The starting design is a 64-residue minibinder that lays two helices against the RNA polymerase sigma factor YlaC, from Bacillales. Every structure and change in binding described here is computed, not measured.

Target sequence: MTNVRETISEWFYLYSNDVYNFLVYYTCTTDVEDLVQEVFIKAGRGLHSYKNQASPKTWLFTIARNTAIDEARKKETKISKNSTTFDERFWEQQTSANPEHILLKNEEQKELYLTISRLKRKFREVMILRGIQGLSVRETAQILNCKETEVRTNYHRAIKALRQQISEEDLK

Starting design: MESEEFKEFKKMFNKYMDEEEELEKKLDPSDEEDIKEYYKKRKKLRKNFMKDNREFKAEAEAQQ

Predicted complex (target, then binder):
């Protein structure tokens, strides 16, 4: 008997780093360990509804996106607007304190992370899924619950926006 | 297919899942202080699991 625990333990073993990286880029913070686990707990609770219509990775990213949206709503409700500025100082404090963020320690990955973090959310989503995770247009459309044409358009615009940000940094 | 490494991972994962379930069973959702204590304990449990997971992965890499 393959039970829910067996499936979710296997998916965590295989995909937890991918989910972690998605959440870091999506939320613009490295403090995402609780969210990673919440994704897999939610996946376990919903596994009976999962009909293999998407790959496990695609389904997990759908849950991860929804979990991040729900968590952001909770923080806005509870957090007074004390200057949570996502800038380079805040990023540095978060990454240096958590060893699991080793993928973001070198200067190239850190620079990419910062550049992506400045994108509007809809461009950030498509860049993460298409550009970083390498998902297909169809898979990306499923996760974002939008049309494939919208994915293609927003990916093109996301790349254009990134190039503009890189050019502005070079002028300094 | 099930390696000895994955069997060991499953034991650790299931221990934490059992602890999550026990914590949820004790929650009285109508008691605001119980809800606060639940989230505090859950956060600590999840932090401990992620620490153990990092150590597990580091040991597995060192064995290769």
């Amino acid at each position: 008997m393959t039970n829910v625990r067996e499936t979710i333990s296997e998916w965590f073993y295989l995909y937890s780093n991918d989910v972690y990286n998605f959440l870091v880029y999506y939320t613009c913070t490295t403090d995402v360990e609780d969210l990673v686990q919440e994704v897999f707990i939610k996946a376990g609770r919903g596994l009976h509804s999962y009909k293999n219509q998407a790959s496990p990775k695609t389904w997990l990213f759908t849950i991860a996106r929804n979990t991040a949206i729900d968590e952001a709503r909770k923080k806005e409700t509870k957090i007074s607007k004390n200057s949570t500025t996502f800038d380079e100082r805040f990023w540095e404090q978060q990454t240096s304190a958590n060893p699991e963020h080793i993928l973001l320690k070198n200067e190239e990955q850190k620079e990419l992370y910062l550049t992506i973090s400045r994108l509007k959310r809809k461009f950030r989503e498509v860049m993460i899924l298409r550009g970083i995770q390498g998902l297909s247009v169809r898979e990306t459309a499923q996760i974002l619950n939008c049309k494939e044409t919208e994915v293609r358009t927003n990916y093109h615009r996301a790349i254009k926006a990134l190039r503009q940000q890189i050019s502005e940094e070079d002028l300094k | 297919m099930e390696s000895e490494e994955f069997k060991e991972f499953k034991k650790m994962f299931n221990k934490y899942m059992d602890e999550e379930e026990e914590l949820e069973k004790k929650l009285d959702p109508s008691d605001e202080e119980d809800i606060k204590e639940y989230y505090k304990k859950r956060k600590k449990l999840r932090k401990n699991f992620m620490k153990d997971n990092r150590e597990f992965k580091a040991e597995a890499e060192a064995q290769q």

From the binder's first helix, F6, F9 and F13 cover a patch formed by target I8, S9, E10, F12 and Y13, while D18 and E21 pair with target R5. From its second helix, F49 rests on target F12 and Q37, M50 lies against target E33, and R42, R46 and R54 form salt bridges with the target's acidic side chains.

## Step 1: positions 46 and 50

What does R46N+M50F do to predicted affinity for the target? It raises it. Binder position 46 trades a salt bridge with target E38 for hydrogen bonds to D34 and Q37. At position 50, methionine touched only target E33, whereas phenylalanine also reaches F12, Y20 and V36, plausibly burying more nonpolar surface. Both mutations are kept, though their contributions cannot be separated.

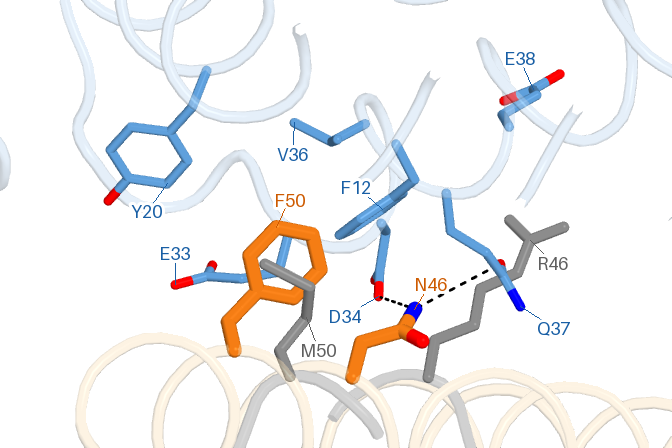
R46N+M50F near target F12, Y20, D34 and Q37, with old side chains gray, new ones orange and target residues blue. Here and below, any dashes link polar atoms that lie close in one sampled model; the text follows the consensus of the predictions, so the two can differ.

## Step 2: positions 6 and 57

How does F6Y+K57R look for binding? Promising: predicted binding improves. Binder Y6 retains the ring's packing and adds hydrogen bonds to target S9 and the E10 backbone. Binder R57 packs against target Y13 and bonds to its backbone, where lysine only grazed the surface. Either could help, and both carry forward.

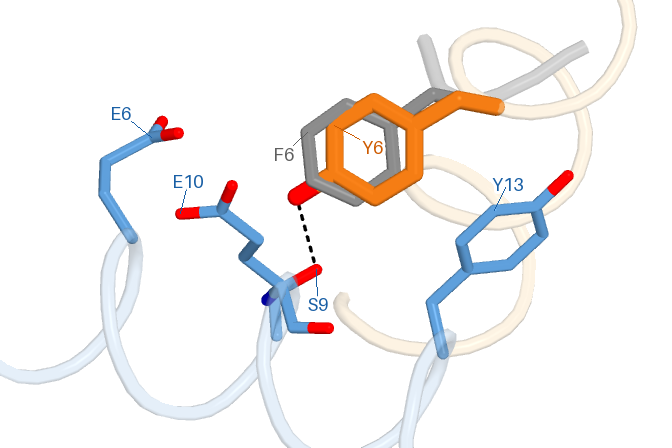
F6Y beside target S9, E10 and Y13.

## Step 3: positions 9 and 50

Does F9Q+F50Y tend to improve or spoil binding? It spoils it badly in the prediction, and no reliable pose emerges. Binder F9 had covered target F12 and Y13, and F50 had reached F12, Y20, E33 and V36. Adding polar groups to both largely nonpolar contacts may be too costly. The pair is dropped.

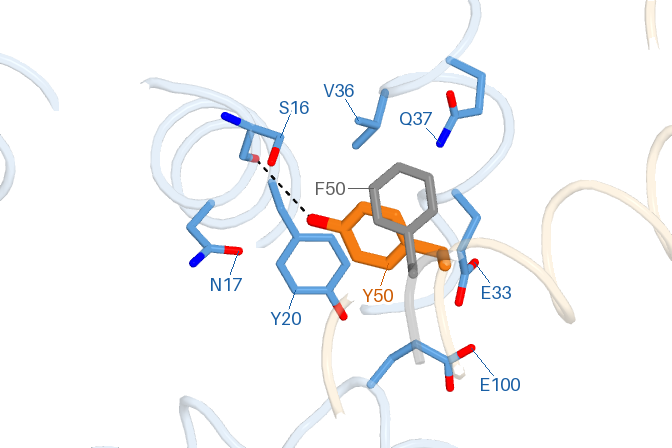
F50Y with target Y20, E33 and V36.

## Step 4: positions 13 and 43

Does F13Y+K43G weaken the interaction? Yes, the modelled interaction weakens, so neither is kept. Tyrosine at binder position 13 still touches target S9 and F12 but loses I8. Glycine gives up binder K43's salt bridges to target D31 and D34, and may also loosen the helix.

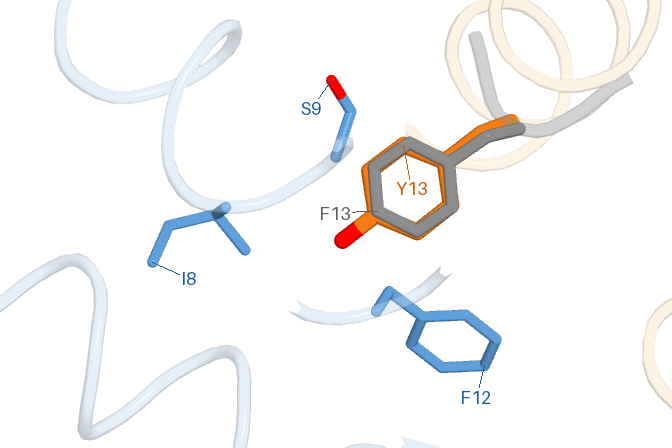
F13Y against target I8, S9 and F12.

## Step 5: positions 6 and 42

Does Y6H+R42M improve binding, or is it a liability? It is a large predicted liability and is discarded. Of binder Y6's contacts, histidine keeps only the packing on target Y13. Methionine makes no lasting contact, whereas binder R42 had bonded to target Q37 and paired with E38. Both helices lose polar contacts, so either mutation could be responsible.

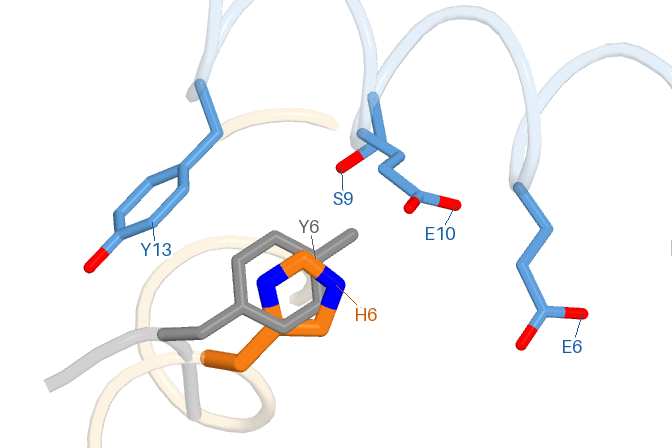
Y6H near target S9, E10 and Y13.

## Step 6: positions 13 and 50

What does F13Q+F50Y do to affinity? It sharply reduces the computed affinity. The binder adopts a different pose, with its Q13 brushing target L104 and its Y50 bonding to target T30. Both original phenylalanines touched target F12, so together they probably helped fix the binder in place. They stay.

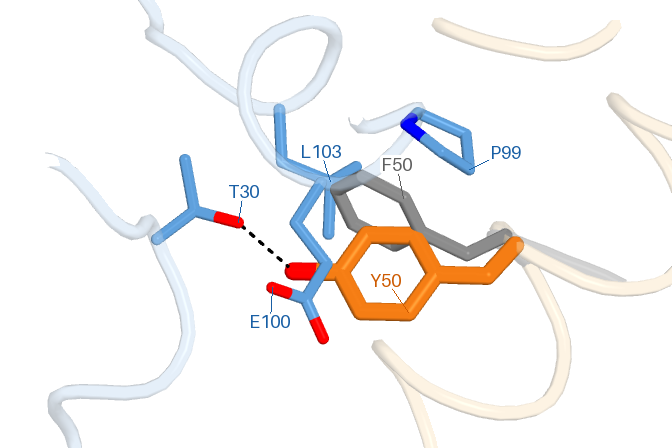
F50Y near target T30, P99 and E100, with the old binder laid onto the new pose.

## Step 7: positions 9 and 50

How does F9T+F50Y look for binding? Very poor; predicted binding deteriorates greatly. Binder T9 still touches target F12 and Y13, but Y50 keeps only target E33, losing F12, Y20 and V36. The hydroxyl may fit badly there, although F50Y has come with another lost phenylalanine every time. The best design so far stands.

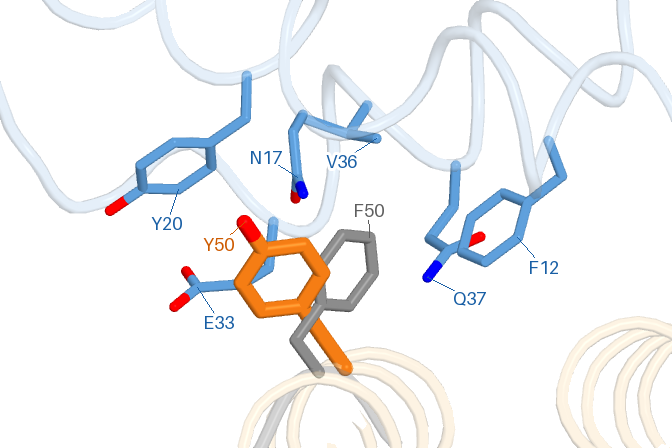
F50Y among target F12, Y20, E33 and V36.

## Step 8: positions 49 and 50

Does F49I+F50L tend to improve or spoil binding? It is predicted to spoil it severely and is set aside. Binder I49 still meets target F12, while L50 keeps F12, E33 and V36 and exchanges Y20 for S16. With so many partners retained, the contacts explain little. Perhaps branched side chains fill this space less well than flat rings.

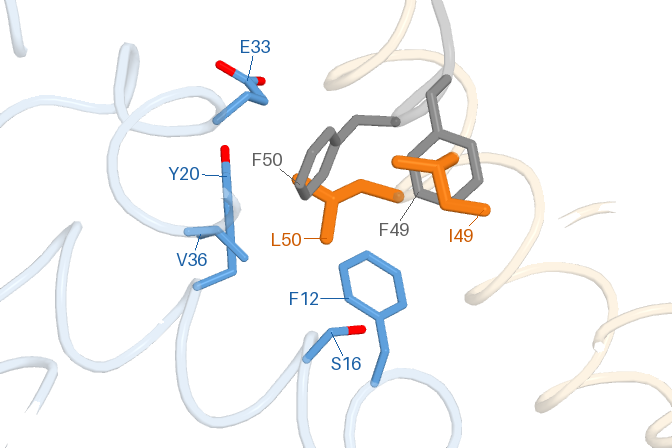
F49I+F50L beside target F12, S16, Y20 and V36.

## Step 9: positions 3 and 14

Does S3V+N14Q weaken the interaction? Yes, in the model it does, and both are dropped. Binder position 3, in a loop, has no stable target contact either way, and position 14 only skims target R5. The salt bridge from binder R42 to target E38 disappears, but the local contacts offer no clear cause.

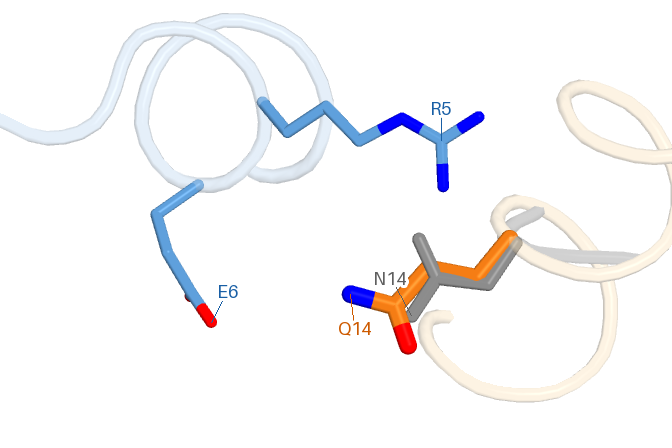
N14Q near target R5 and E6.

## Step 10: positions 50 and 53

Does F50W+N53L improve binding, or is it a liability? It improves predicted binding, and both mutations join the best design so far. Binder W50 keeps target Y20, E33 and V36, and adds packing and a hydrogen bond with Q37. It lets go of target F12, but binder L53 now packs there, where asparagine hardly reached. The two seem to share out the surface.

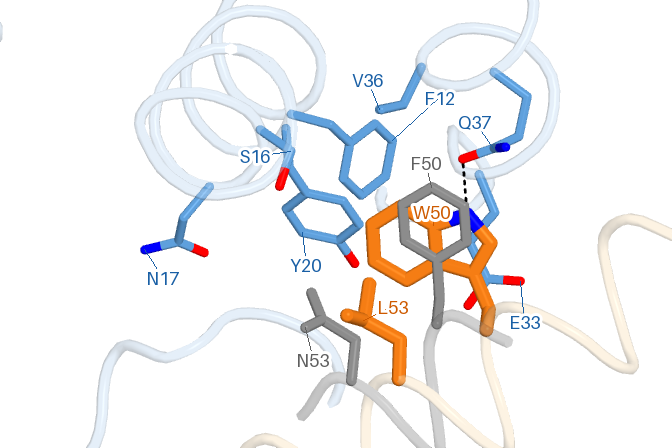
F50W+N53L with target F12, Y20, V36 and Q37.

## Step 11: positions 17 and 53

What does M17A+L53F do to affinity? It reduces it greatly, by prediction, so the pair is rejected. Binder position 17 still touches target R5, and position 53 still touches target F12. Elsewhere, binder N14, E20 and E24 lose target R5, I41 and R45, respectively. Removing methionine's bulk might unsettle the first helix, though that is only an inference.

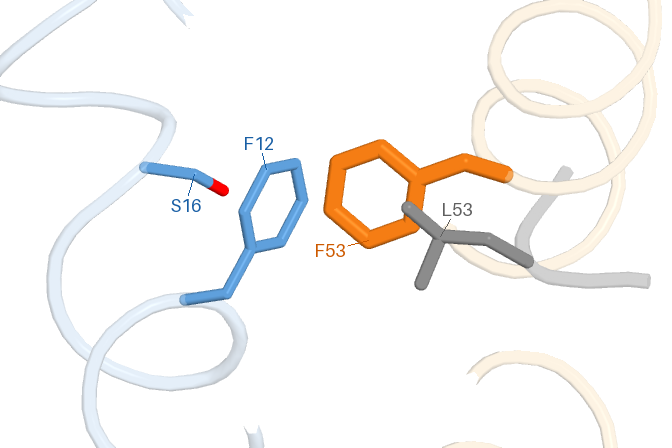
L53F beside target F12 and S16.

## Step 12: positions 20 and 38

How does E20W+Y38Q look for binding? Unremarkable, with predicted binding about unchanged. Tryptophan rests on target I41 just as binder E20 did, so the larger surface finds no new partner. Binder position 38 loses only a glancing touch on target R45. Neither is adopted.

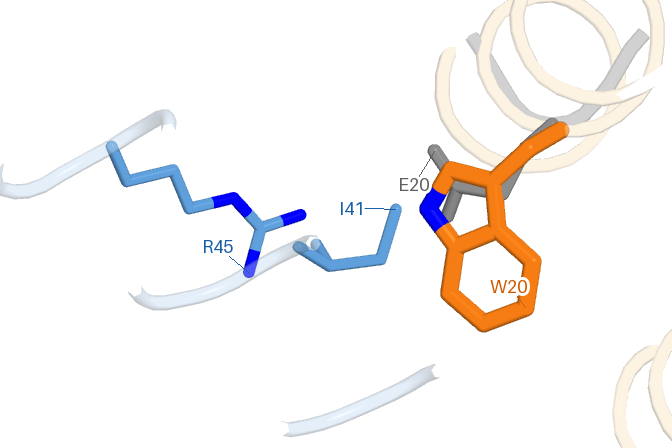
E20W near target I41 and R45.

## Step 13: positions 5 and 54

Does E5F+R54N tend to improve or spoil binding? It tends to spoil modelled binding and is not kept. Binder E5's hydrogen bond to target Y13 goes, as does binder R54's salt bridge to target E33, and neither replacement holds a contact. Asparagine, short and uncharged, is a poor stand-in for arginine opposite a carboxylate.

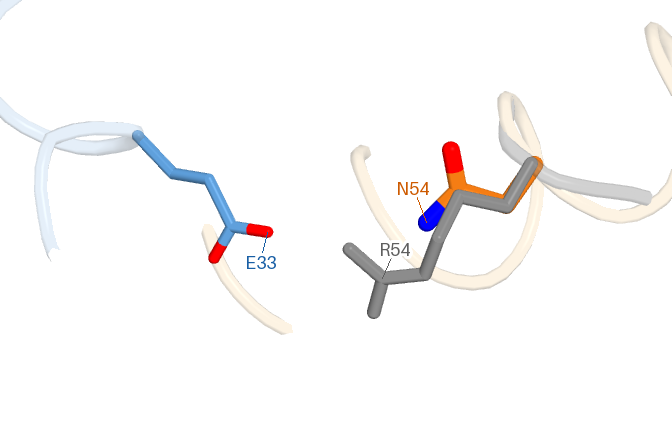
R54N opposite target E33.

## Step 14: positions 13 and 24

Does F13R+E24N weaken the interaction? Yes, the predicted interaction is far weaker, and the pose shifts. Binder R13 keeps target F12 and bonds to Q37 but abandons I8 and S9, while binder N24 loses the salt bridge to target R45. A charge probably suits the nonpolar patch around target I8 poorly. Both are discarded.

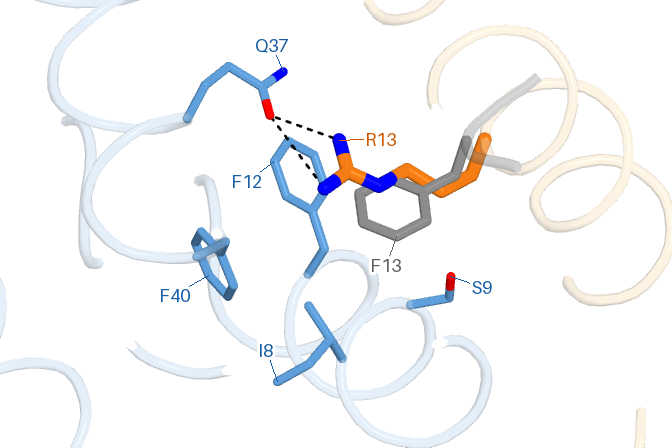
F13R among target I8, F12 and Q37.

## Step 15: positions 16 and 50

Does Y16Q+W50F improve binding, or is it a liability? Neither; it is about neutral in the prediction. Both binder positions give up hydrogen bonds to target Q37, though binder E20 gains one. Phenylalanine packs on the same four target residues as tryptophan, suggesting that the ring matters more than its hydrogen bond. The binder keeps Y16 and W50.

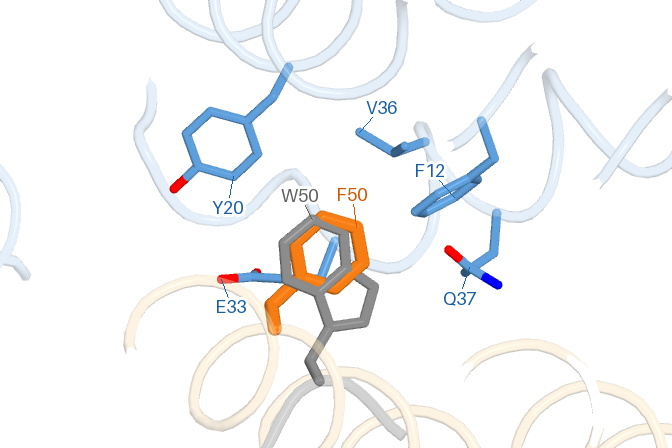
W50F against target Y20, E33, V36 and Q37.

## Step 16: positions 2 and 21

What does E2Y+E21R do to affinity? It leaves predicted affinity much as it was. Tyrosine removes a like-charge encounter with target E6, while arginine gives up a salt bridge with target R5. Neither new side chain settles on the target. The effects may cancel or both be small, and nothing carries forward.

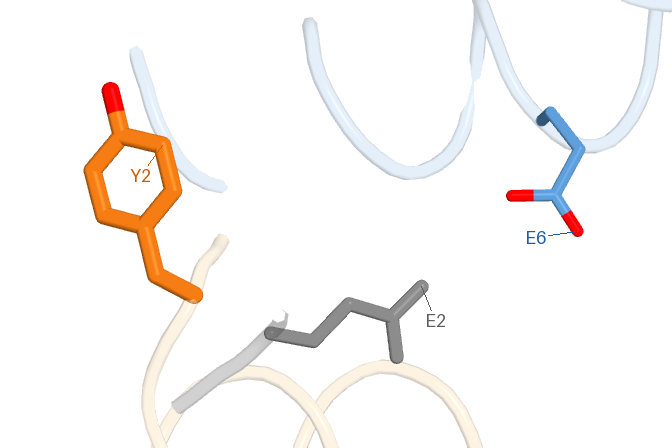
E2Y near target E6.

## Step 17: positions 6 and 53

How does Y6L+L53F look for binding? Unremarkable: computed binding hardly moves, and the pair is not adopted. Binder L6 packs on target Y13 without tyrosine's hydrogen bonds, so those appear dispensable. Binder F53 stays on target F12. Its tolerance here points toward M17A as the likelier cause of the loss in step 11.

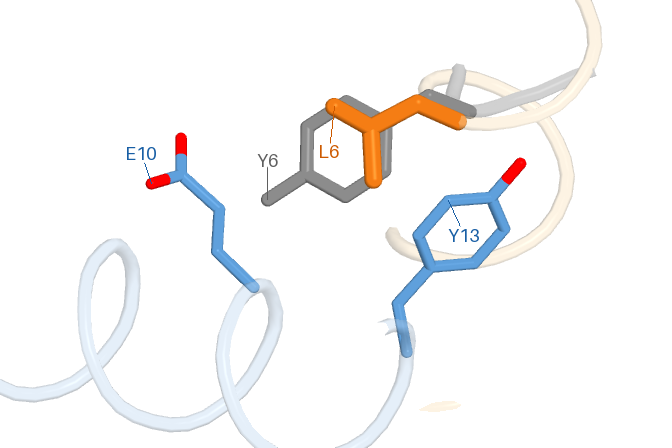
Y6L beside target E10 and Y13, with the old binder laid onto the new pose.

## Step 18: positions 5 and 10

Does E5R+K10R tend to improve or spoil binding? The model suggests neither, so the best design so far stays. The binder loses a hydrogen bond to target Y13 and a salt bridge to target E6, and the arginines merely brush the surface. These contacts seem minor, making R54N the stronger suspect in step 13.

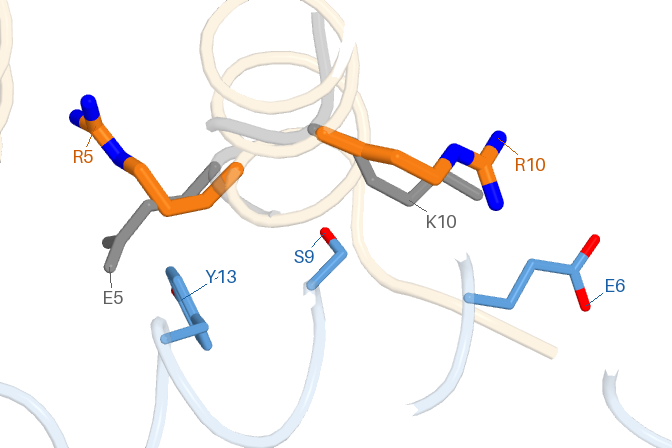
E5R+K10R near target E6, S9 and Y13.

## Step 19: positions 46 and 50

Does N46R+W50M weaken the interaction? Yes, it is predicted to weaken it greatly, and the pose shifts. Both positions return to their starting residues. Binder R46 regains target E38 but loses the bond to D34, while M50 loses target Y20 and V36. The reversal, which echoes step 1, is rejected.

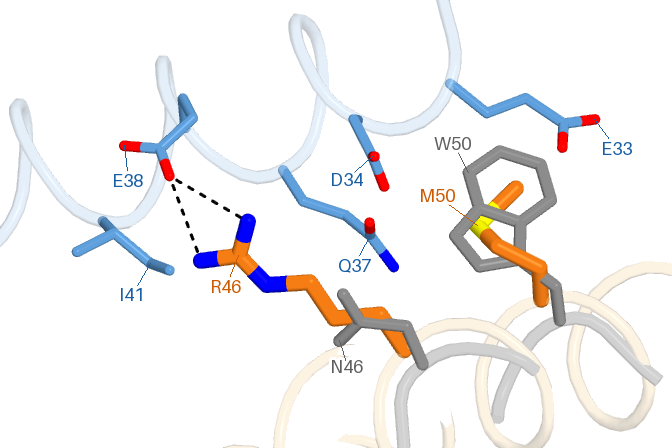
N46R+W50M near target E33, D34, Q37 and E38, with the old binder laid onto the new pose.

## What the target wants

The best design overall comes from step 10 and carries F6Y+R46N+M50W+N53L+K57R relative to the start. Its predicted binding is far better, and its interface is modelled with confidence.

Final design: MESEEYKEFKKMFNKYMDEEEELEKKLDPSDEEDIKEYYKKRKKLNKNFWKDLREFRAEAEAQQ

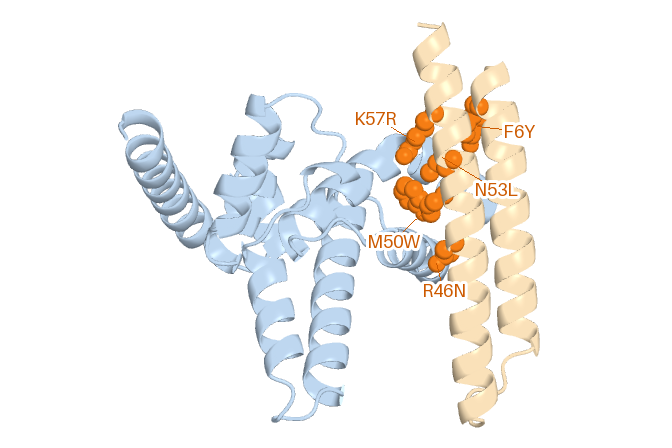
The final complex, with the target pale blue, the binder pale orange and side chains that differ from the start as orange spheres.

Because mutations came in pairs, advice on single positions is inferred. The predictions favor a hydrophobic core over target I8, F12 and Y13, built from binder F9, F13 and F49, with leucine or phenylalanine at 53 and tyrosine or leucine at 6. Binder position 50 does best with tryptophan or phenylalanine, reaching target Y20 and V36.

Around that core, the favored binder has N46 bonding to target D34, R57 near target Y13 and S16, and M17 against target R5. Its R42, K43 and R54 face target E38, D34 and E33, and its E24 faces target R45. Binder positions 2, 5, 10, 16, 20, 21 and 38 appear more forgiving.

The predictions discourage polar or charged replacements at binder positions 9 and 13; tyrosine, leucine or methionine at 50; alanine at 17; and stripping the positive charges that face the target's acidic patch.